Scientist: The target is the Halobacterial output domain-containing protein from Halobacteriales, possibly a single domain of it: MQTPIETELTYRIDDDQSASEAVLDAVAERVGVDVLDLSTPLYDAVDPEALDAFYRTSGDERAATRVSFEYCGYEVTVSGDGTVALDAVAGGDARLG

The starting minibinder is: SNVRLEIPYEEMDELKEEIIRQLIAAGMSEKEARELVDEIFRKYKKFLSKSGKGVLIIEYSNN

All structures and outcomes here come from computed predictions, not from measured binding.

What happens with proline in place of the binder's Tyr44, in its second helix, and phenylalanine in place of Tyr60, in its second strand?

Colleague: The mutant underperforms the starting design in silico. Tyr44 originally rests against target Phe54 and Val67, and Tyr60 against target Arg62 and Ala63. No reliable bound arrangement emerges afterward. Proline may disrupt the helix, though the two effects cannot be separated.

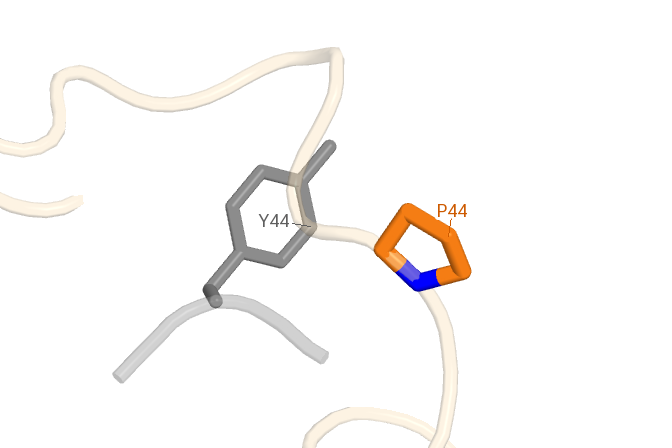
Proline (orange) in place of Tyr44 (gray), with the old binder overlaid on the new pose and no target residue (blue in other close-ups) near enough to draw. Here and below, any dashes link polar atoms that lie close in one sampled model; the text follows the consensus of the predictions, so the two can differ.

Scientist: And arginine in place of Lys50, in the second helix, with glutamate in place of Tyr60?

Colleague: That is a poorer predicted binder. Lys50 lies against target Asp47 beforehand, but the mutant's placement is uncertain. Arginine keeps the positive charge, so losing the ring at 60 is a plausible, unproven cause.

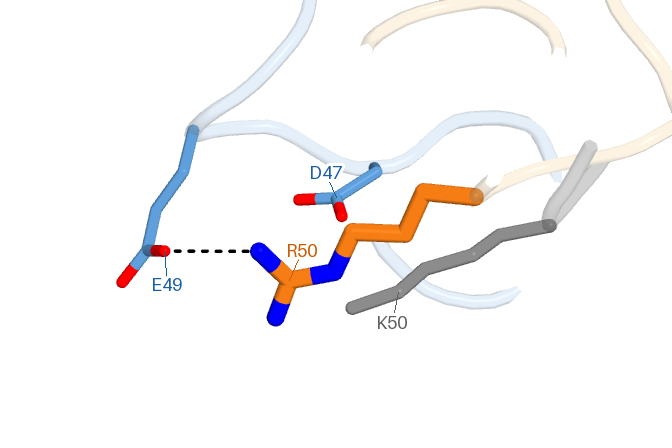
Arginine in place of Lys50, with target Asp47 and Glu49.

Scientist: What about tyrosine in place of both Glu32 and Phe47, along that helix?

Colleague: It comes out behind in the prediction. Glu32 originally forms a salt bridge with target Arg62, and Phe47 meets target Ala50. Losing the charge or burying a hydroxyl could hurt, but there is no dependable pose to consult.

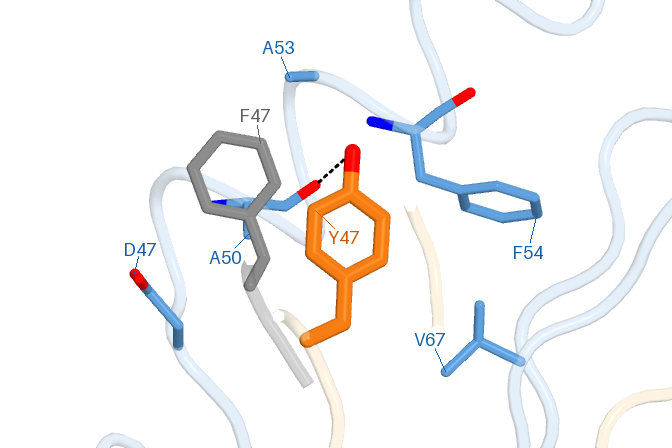
Tyrosine in place of Phe47, with target Asp47, Ala50, Phe54 and Val67.

Scientist: Phenylalanine in place of Tyr44, plus lysine in place of Glu59 in the second strand?

Colleague: This pair underperforms in silico. Glu59 pairs its backbone with target Ala64 and forms a salt bridge with target Arg66. Lysine might repel that arginine, while phenylalanine removes a hydroxyl. The new contacts are too uncertain to assign blame.

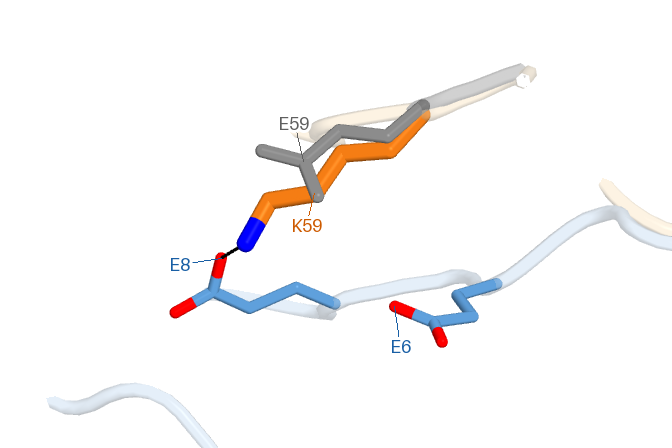
Lysine in place of Glu59, with the old binder overlaid on the new pose and target Glu6 and Glu8 drawn.

Scientist: How about proline in place of Leu36 and aspartate in place of Glu59?

Colleague: The prediction puts it behind, so the starting design remains the best design so far. Leu36 leans on target Glu61 from the second helix, which proline could kink, and aspartate has less reach toward target Arg66. Both are guesses, since the mutant cannot be placed reliably.

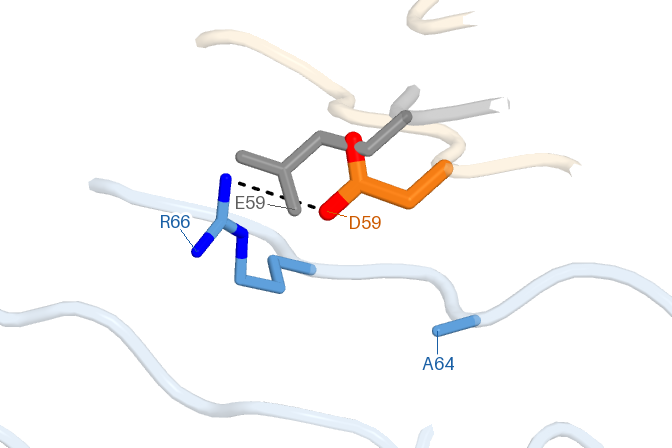
Aspartate in place of Glu59, with target Ala64 and Arg66.

Scientist: Phenylalanine in place of Leu48 in the second helix, with threonine in place of Val55 in the second strand?

Colleague: This mutant comes out ahead in the prediction, and both substitutions carry forward. Position 48 goes from grazing target Val46 to grazing target Ser68. Thr55 keeps the backbone hydrogen bond to Ser68 but loses valine's packing there. Binder Phe47 gains contact with target Phe69, so the pair may help the helix settle.

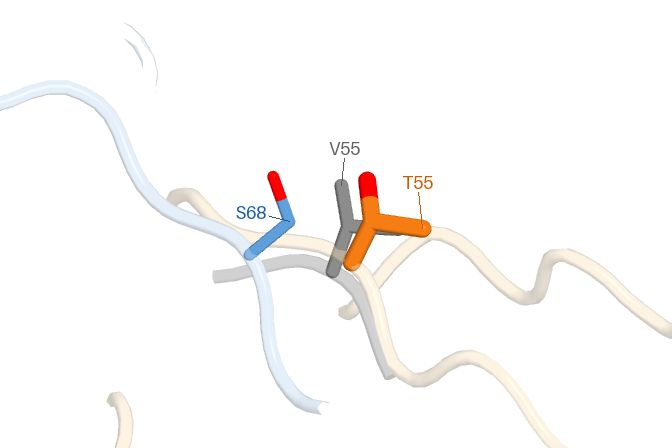
Threonine in place of Val55, with target Ser68.

Scientist: What of serine in place of Lys43 and tyrosine in place of Lys50?

Colleague: It is a poorer predicted binder than the best design so far. In that design's second helix, Lys43 hydrogen-bonds to target Thr57 and Lys50 lies against target Tyr43. Removing two positive charges may weaken attraction to this acidic target, though the mutant's pose is unresolved.

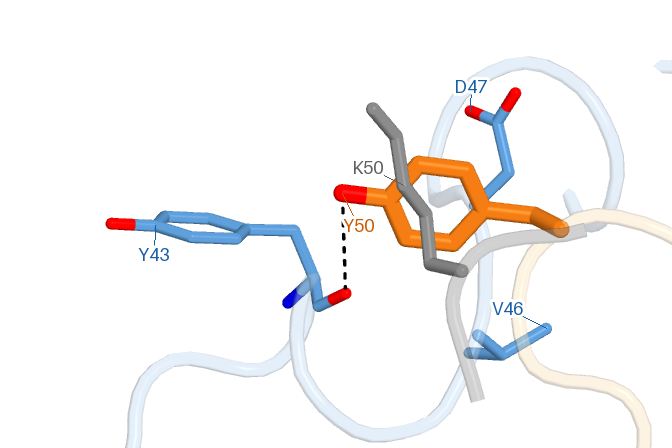
Tyrosine in place of Lys50, with target Tyr43, Val46 and Asp47.

Scientist: In the same helix, lysine in place of Ile40 and valine in place of Phe47?

Colleague: Together they outperform the best design so far in silico, and both are kept. Ile40 has no consistent partner, whereas Lys40 forms a salt bridge with target Glu61 and touches target Thr65. Val47 retains contacts with target Val46, Ala50 and the Asp47 backbone, giving up Leu51, Val67 and Phe69. Binder Phe48 now reaches target Val46 and Phe69, perhaps using the freed space, while Tyr60 leaves target Arg62. Either substitution could supply the gain.

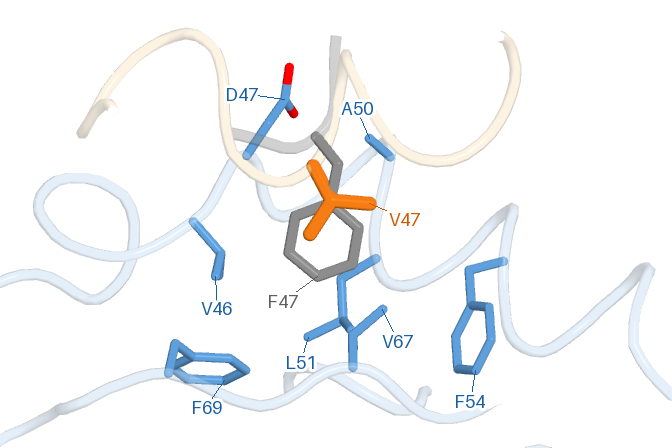
Valine in place of Phe47, with target Val46, Asp47, Ala50 and Phe69.

Scientist: Arginine in place of Lys53 and histidine in place of Gly54, in the second strand?

Colleague: That falls far behind in the prediction. Position 53 shifts its faint contact from target Ala45 to Ser68, Phe69 and Glu70. Gly54 only skims Ser68, while His54 hydrogen-bonds to the Ala45 backbone. Binder Ser51 loses its own hydrogen bond and packing there, which suggests displacement by the added bulk.

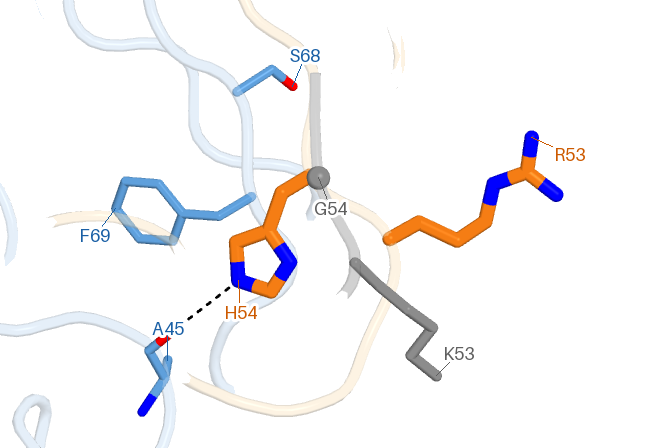
Arginine and histidine in place of Lys53 and Gly54, with the old binder overlaid on the new pose beside target Ala45, Ser68 and Phe69.

Scientist: Leucine in place of Lys46 in the helix, and proline in place of Leu56 in the strand?

Colleague: The result is a far poorer predicted binder. Lys46 only brushes target Asp47 and Ala50, and Leu56 target Arg66 and Val67. The mutant has no trustworthy pose, possibly because proline, lacking a backbone NH, disturbs the strand that pairs with the target.

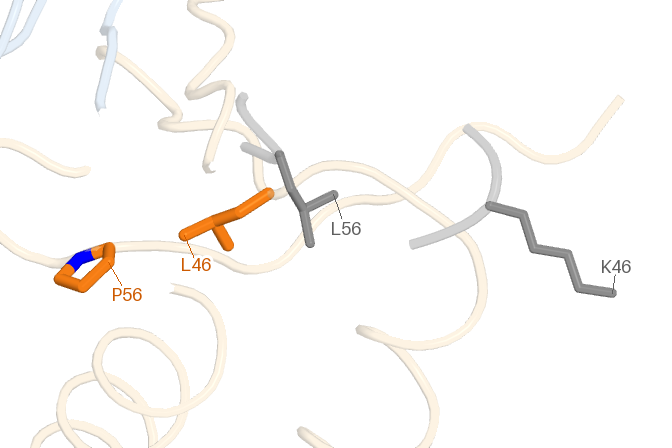
Proline in place of Leu56 and leucine in place of Lys46, with the old binder overlaid on the new pose and no target residue within drawing range.

Scientist: What does aspartate in place of Glu32 do alone?

Colleague: It comes out about level in the prediction and is not adopted. The shorter acid keeps the salt bridge to target Arg62 and adds packing against it, without evident benefit.

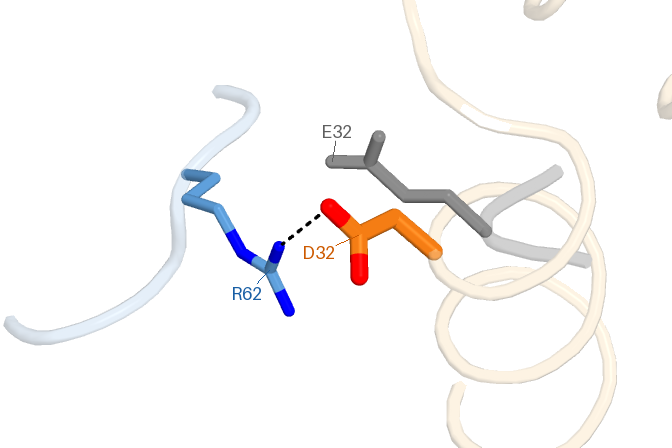
Aspartate in place of Glu32, with target Arg62.

Scientist: And asparagine in place of Lys40?

Colleague: Performance in silico is about the same, so lysine stays. Asparagine loses the salt bridge to target Glu61 and only grazes target Phe54 and Thr65, while binder Tyr60 regains target Arg62. That bridge therefore seems dispensable.

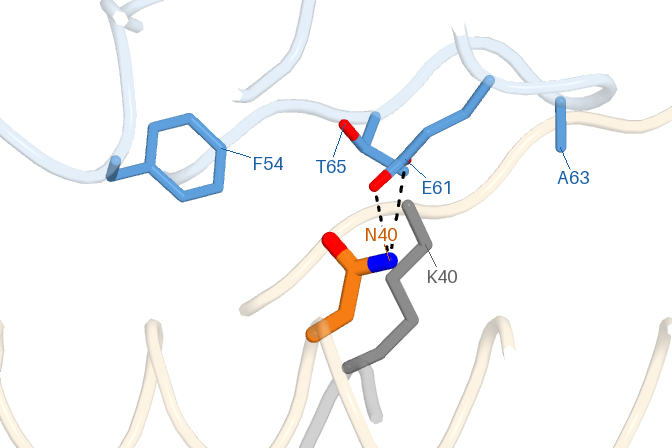
Asparagine in place of Lys40, with target Phe54, Glu61, Ala63 and Thr65.

Scientist: Glutamine in place of Tyr44, with aspartate in place of Ile58 in the second strand?

Colleague: This mutant underperforms by a wide margin in silico. Beforehand, Tyr44 contacts target Phe54 and Val67 and hydrogen-bonds to Thr65, while Ile58 lightly touches target Ala63 through Thr65. No convincing complex is modelled afterward. A charge at 58 might destabilize the binder, or glutamine might suit the hydrophobic patch poorly.

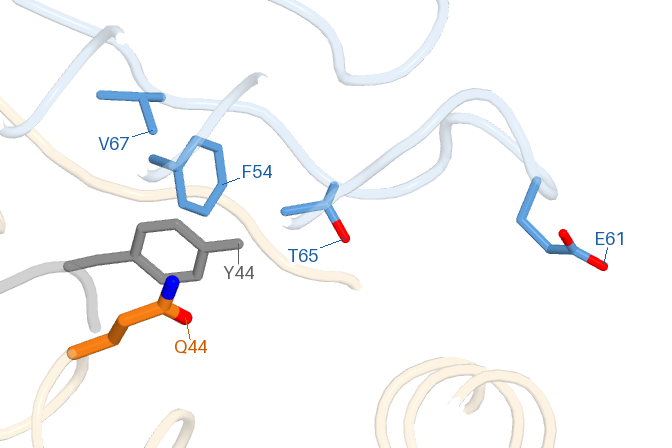
Glutamine in place of Tyr44, with target Phe54, Glu61, Thr65 and Val67.

Scientist: What about aspartate in place of Glu32 together with isoleucine in place of Lys43?

Colleague: That is a better predicted binder and becomes the best design so far. Lys43 by now only skims target Thr57, whereas Ile43 nestles against both Thr57 and Phe54. Asp32 again adds packing to its bridge with target Arg62. Since aspartate alone changes little, isoleucine's hydrophobic contact probably drives the gain. Binder Tyr60 also regains Arg62, while Lys40 loses its bridge to target Glu61 and Tyr44 its hydrogen bond to target Thr65.

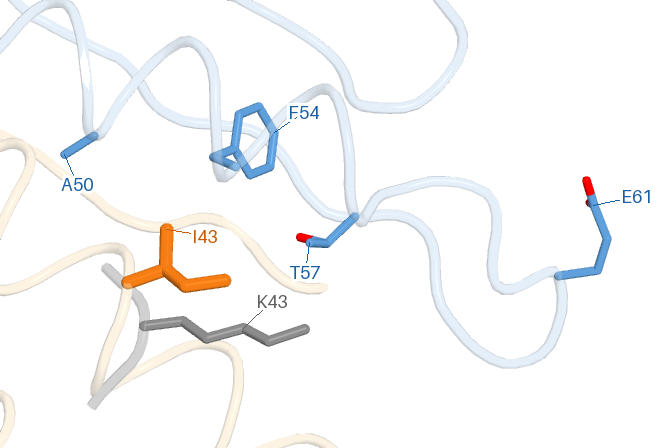
Isoleucine in place of Lys43, with target Ala50, Phe54, Thr57 and Glu61.

Scientist: Glutamate in place of Asp32, and leucine in place of Gly54?

Colleague: The prediction places this far behind. Glu32 keeps the salt bridge to target Arg62, with less packing. Position 54 goes from brushing target Ser68 to resting on target Phe69, but binder Ser51 again loses target Ala45. As the two acids performed alike earlier, replacing glycine is the likelier cause.

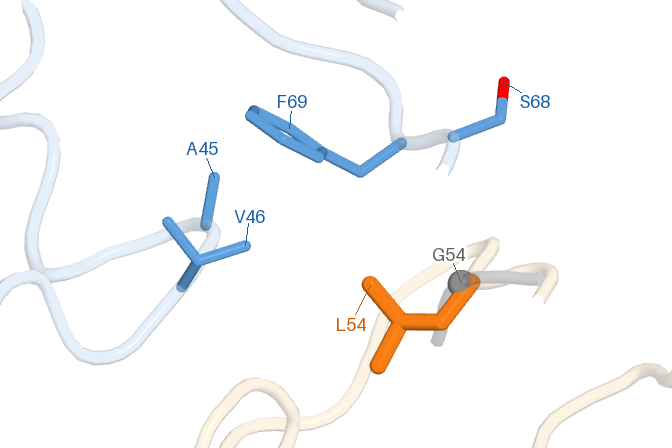
Leucine in place of Gly54, with target Ala45, Val46, Ser68 and Phe69.

Scientist: Histidine in place of Met28, in a binder loop?

Colleague: It underperforms heavily in silico. Met28 only grazes target Arg62 and Ala63, and histidine makes no lasting contact. Yet binder Lys40 loses target Thr65 and Tyr60 loses target Arg62, so methionine may support this end of the interface indirectly.

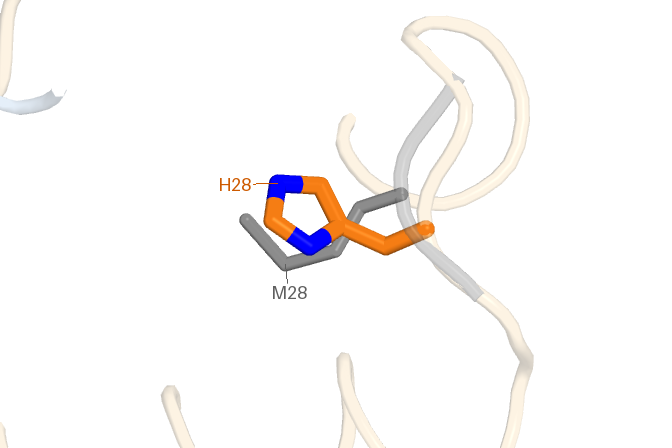
Histidine in place of Met28, with the old binder overlaid on the new pose and no target residue close enough to show.

Scientist: Aspartate in place of Arg4, in the first strand, and methionine in place of Glu59?

Colleague: The prediction is roughly a tie, and neither is kept. Asp4 has no stable target contact, but the substitution removes a positive charge near target Arg66. Met59 loses the salt bridge to that arginine while keeping the backbone bond to target Ala64. The effects may cancel.

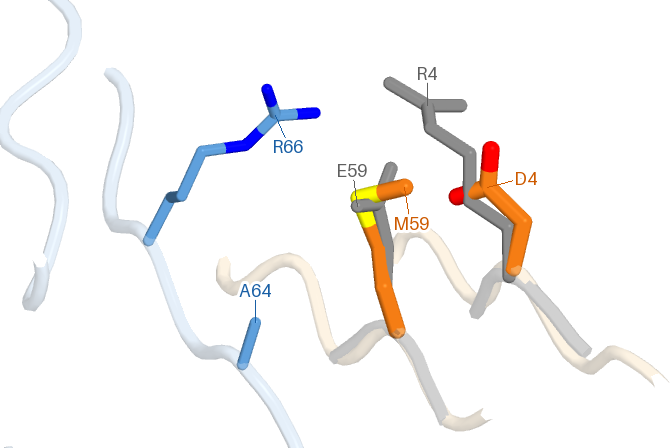
Methionine in place of Glu59 and aspartate in place of Arg4, with target Ala64 and Arg66.

Scientist: And alanine in place of Tyr44?

Colleague: It comes out far ahead in the prediction and is kept. Tyr44 at this stage only brushes target Val67, and alanine has no persistent target contact. Binder Lys40 recovers its bridge to target Glu61, while Phe48 loses target Val46 and Phe69. These contacts hardly explain so large a gain. Perhaps small, helix-favoring alanine lets the helix seat better.

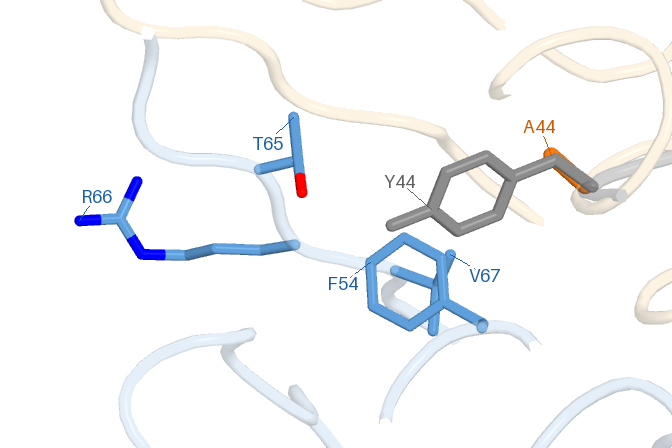
Alanine in place of Tyr44, with target Phe54, Thr65, Arg66 and Val67.

Scientist: Which design is best overall?

Colleague: The one carrying Asp32, Lys40, Ile43, Ala44, Val47, Phe48 and Thr55. It is a far better predicted binder than the start, with a confidently modelled interface: SNVRLEIPYEEMDELKEEIIRQLIAAGMSEKDARELVDEKFRIAKKVFSKSGKGTLIIEYSNN

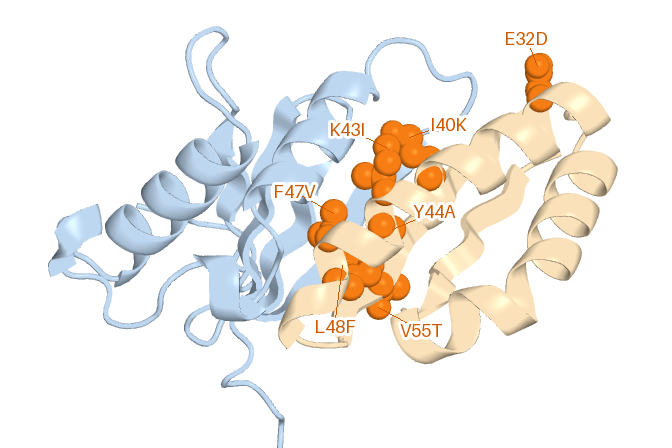
The whole final complex, with the target pale blue, the binder pale orange and side chains that differ from the start as orange spheres.

Scientist: So what does this target want from a binder?

Colleague: The predictions favor a paired strand beside a closely fitted helix. Binder positions 55, 57 and 59 make backbone hydrogen bonds with target Ser68, Arg66 and Ala64. Ile57 and acidic Glu59 also engage the Arg66 side chain, though that salt bridge may be negotiable, and aromatic Tyr60 covers target Arg62 and Ala63.

On the helix, they favor hydrophobic side chains at 43 against target Phe54 and Thr57, at 47 against target Val46 and Ala50, and at 48 against target Val67, although Val47 and Phe48 each arrive with another substitution. Position 44 does best with small alanine, and 40 accepts lysine or asparagine. Lys50 lies along target Val46 and Asp47, and small, polar Ser51 bonds to the backbone of target Ala45.

The predictions disfavor histidine in place of Met28. From paired substitutions, and so less certainly, they also disfavor bulk in place of Gly54, acids at 58 or 60, and proline in the contacting helix or strand.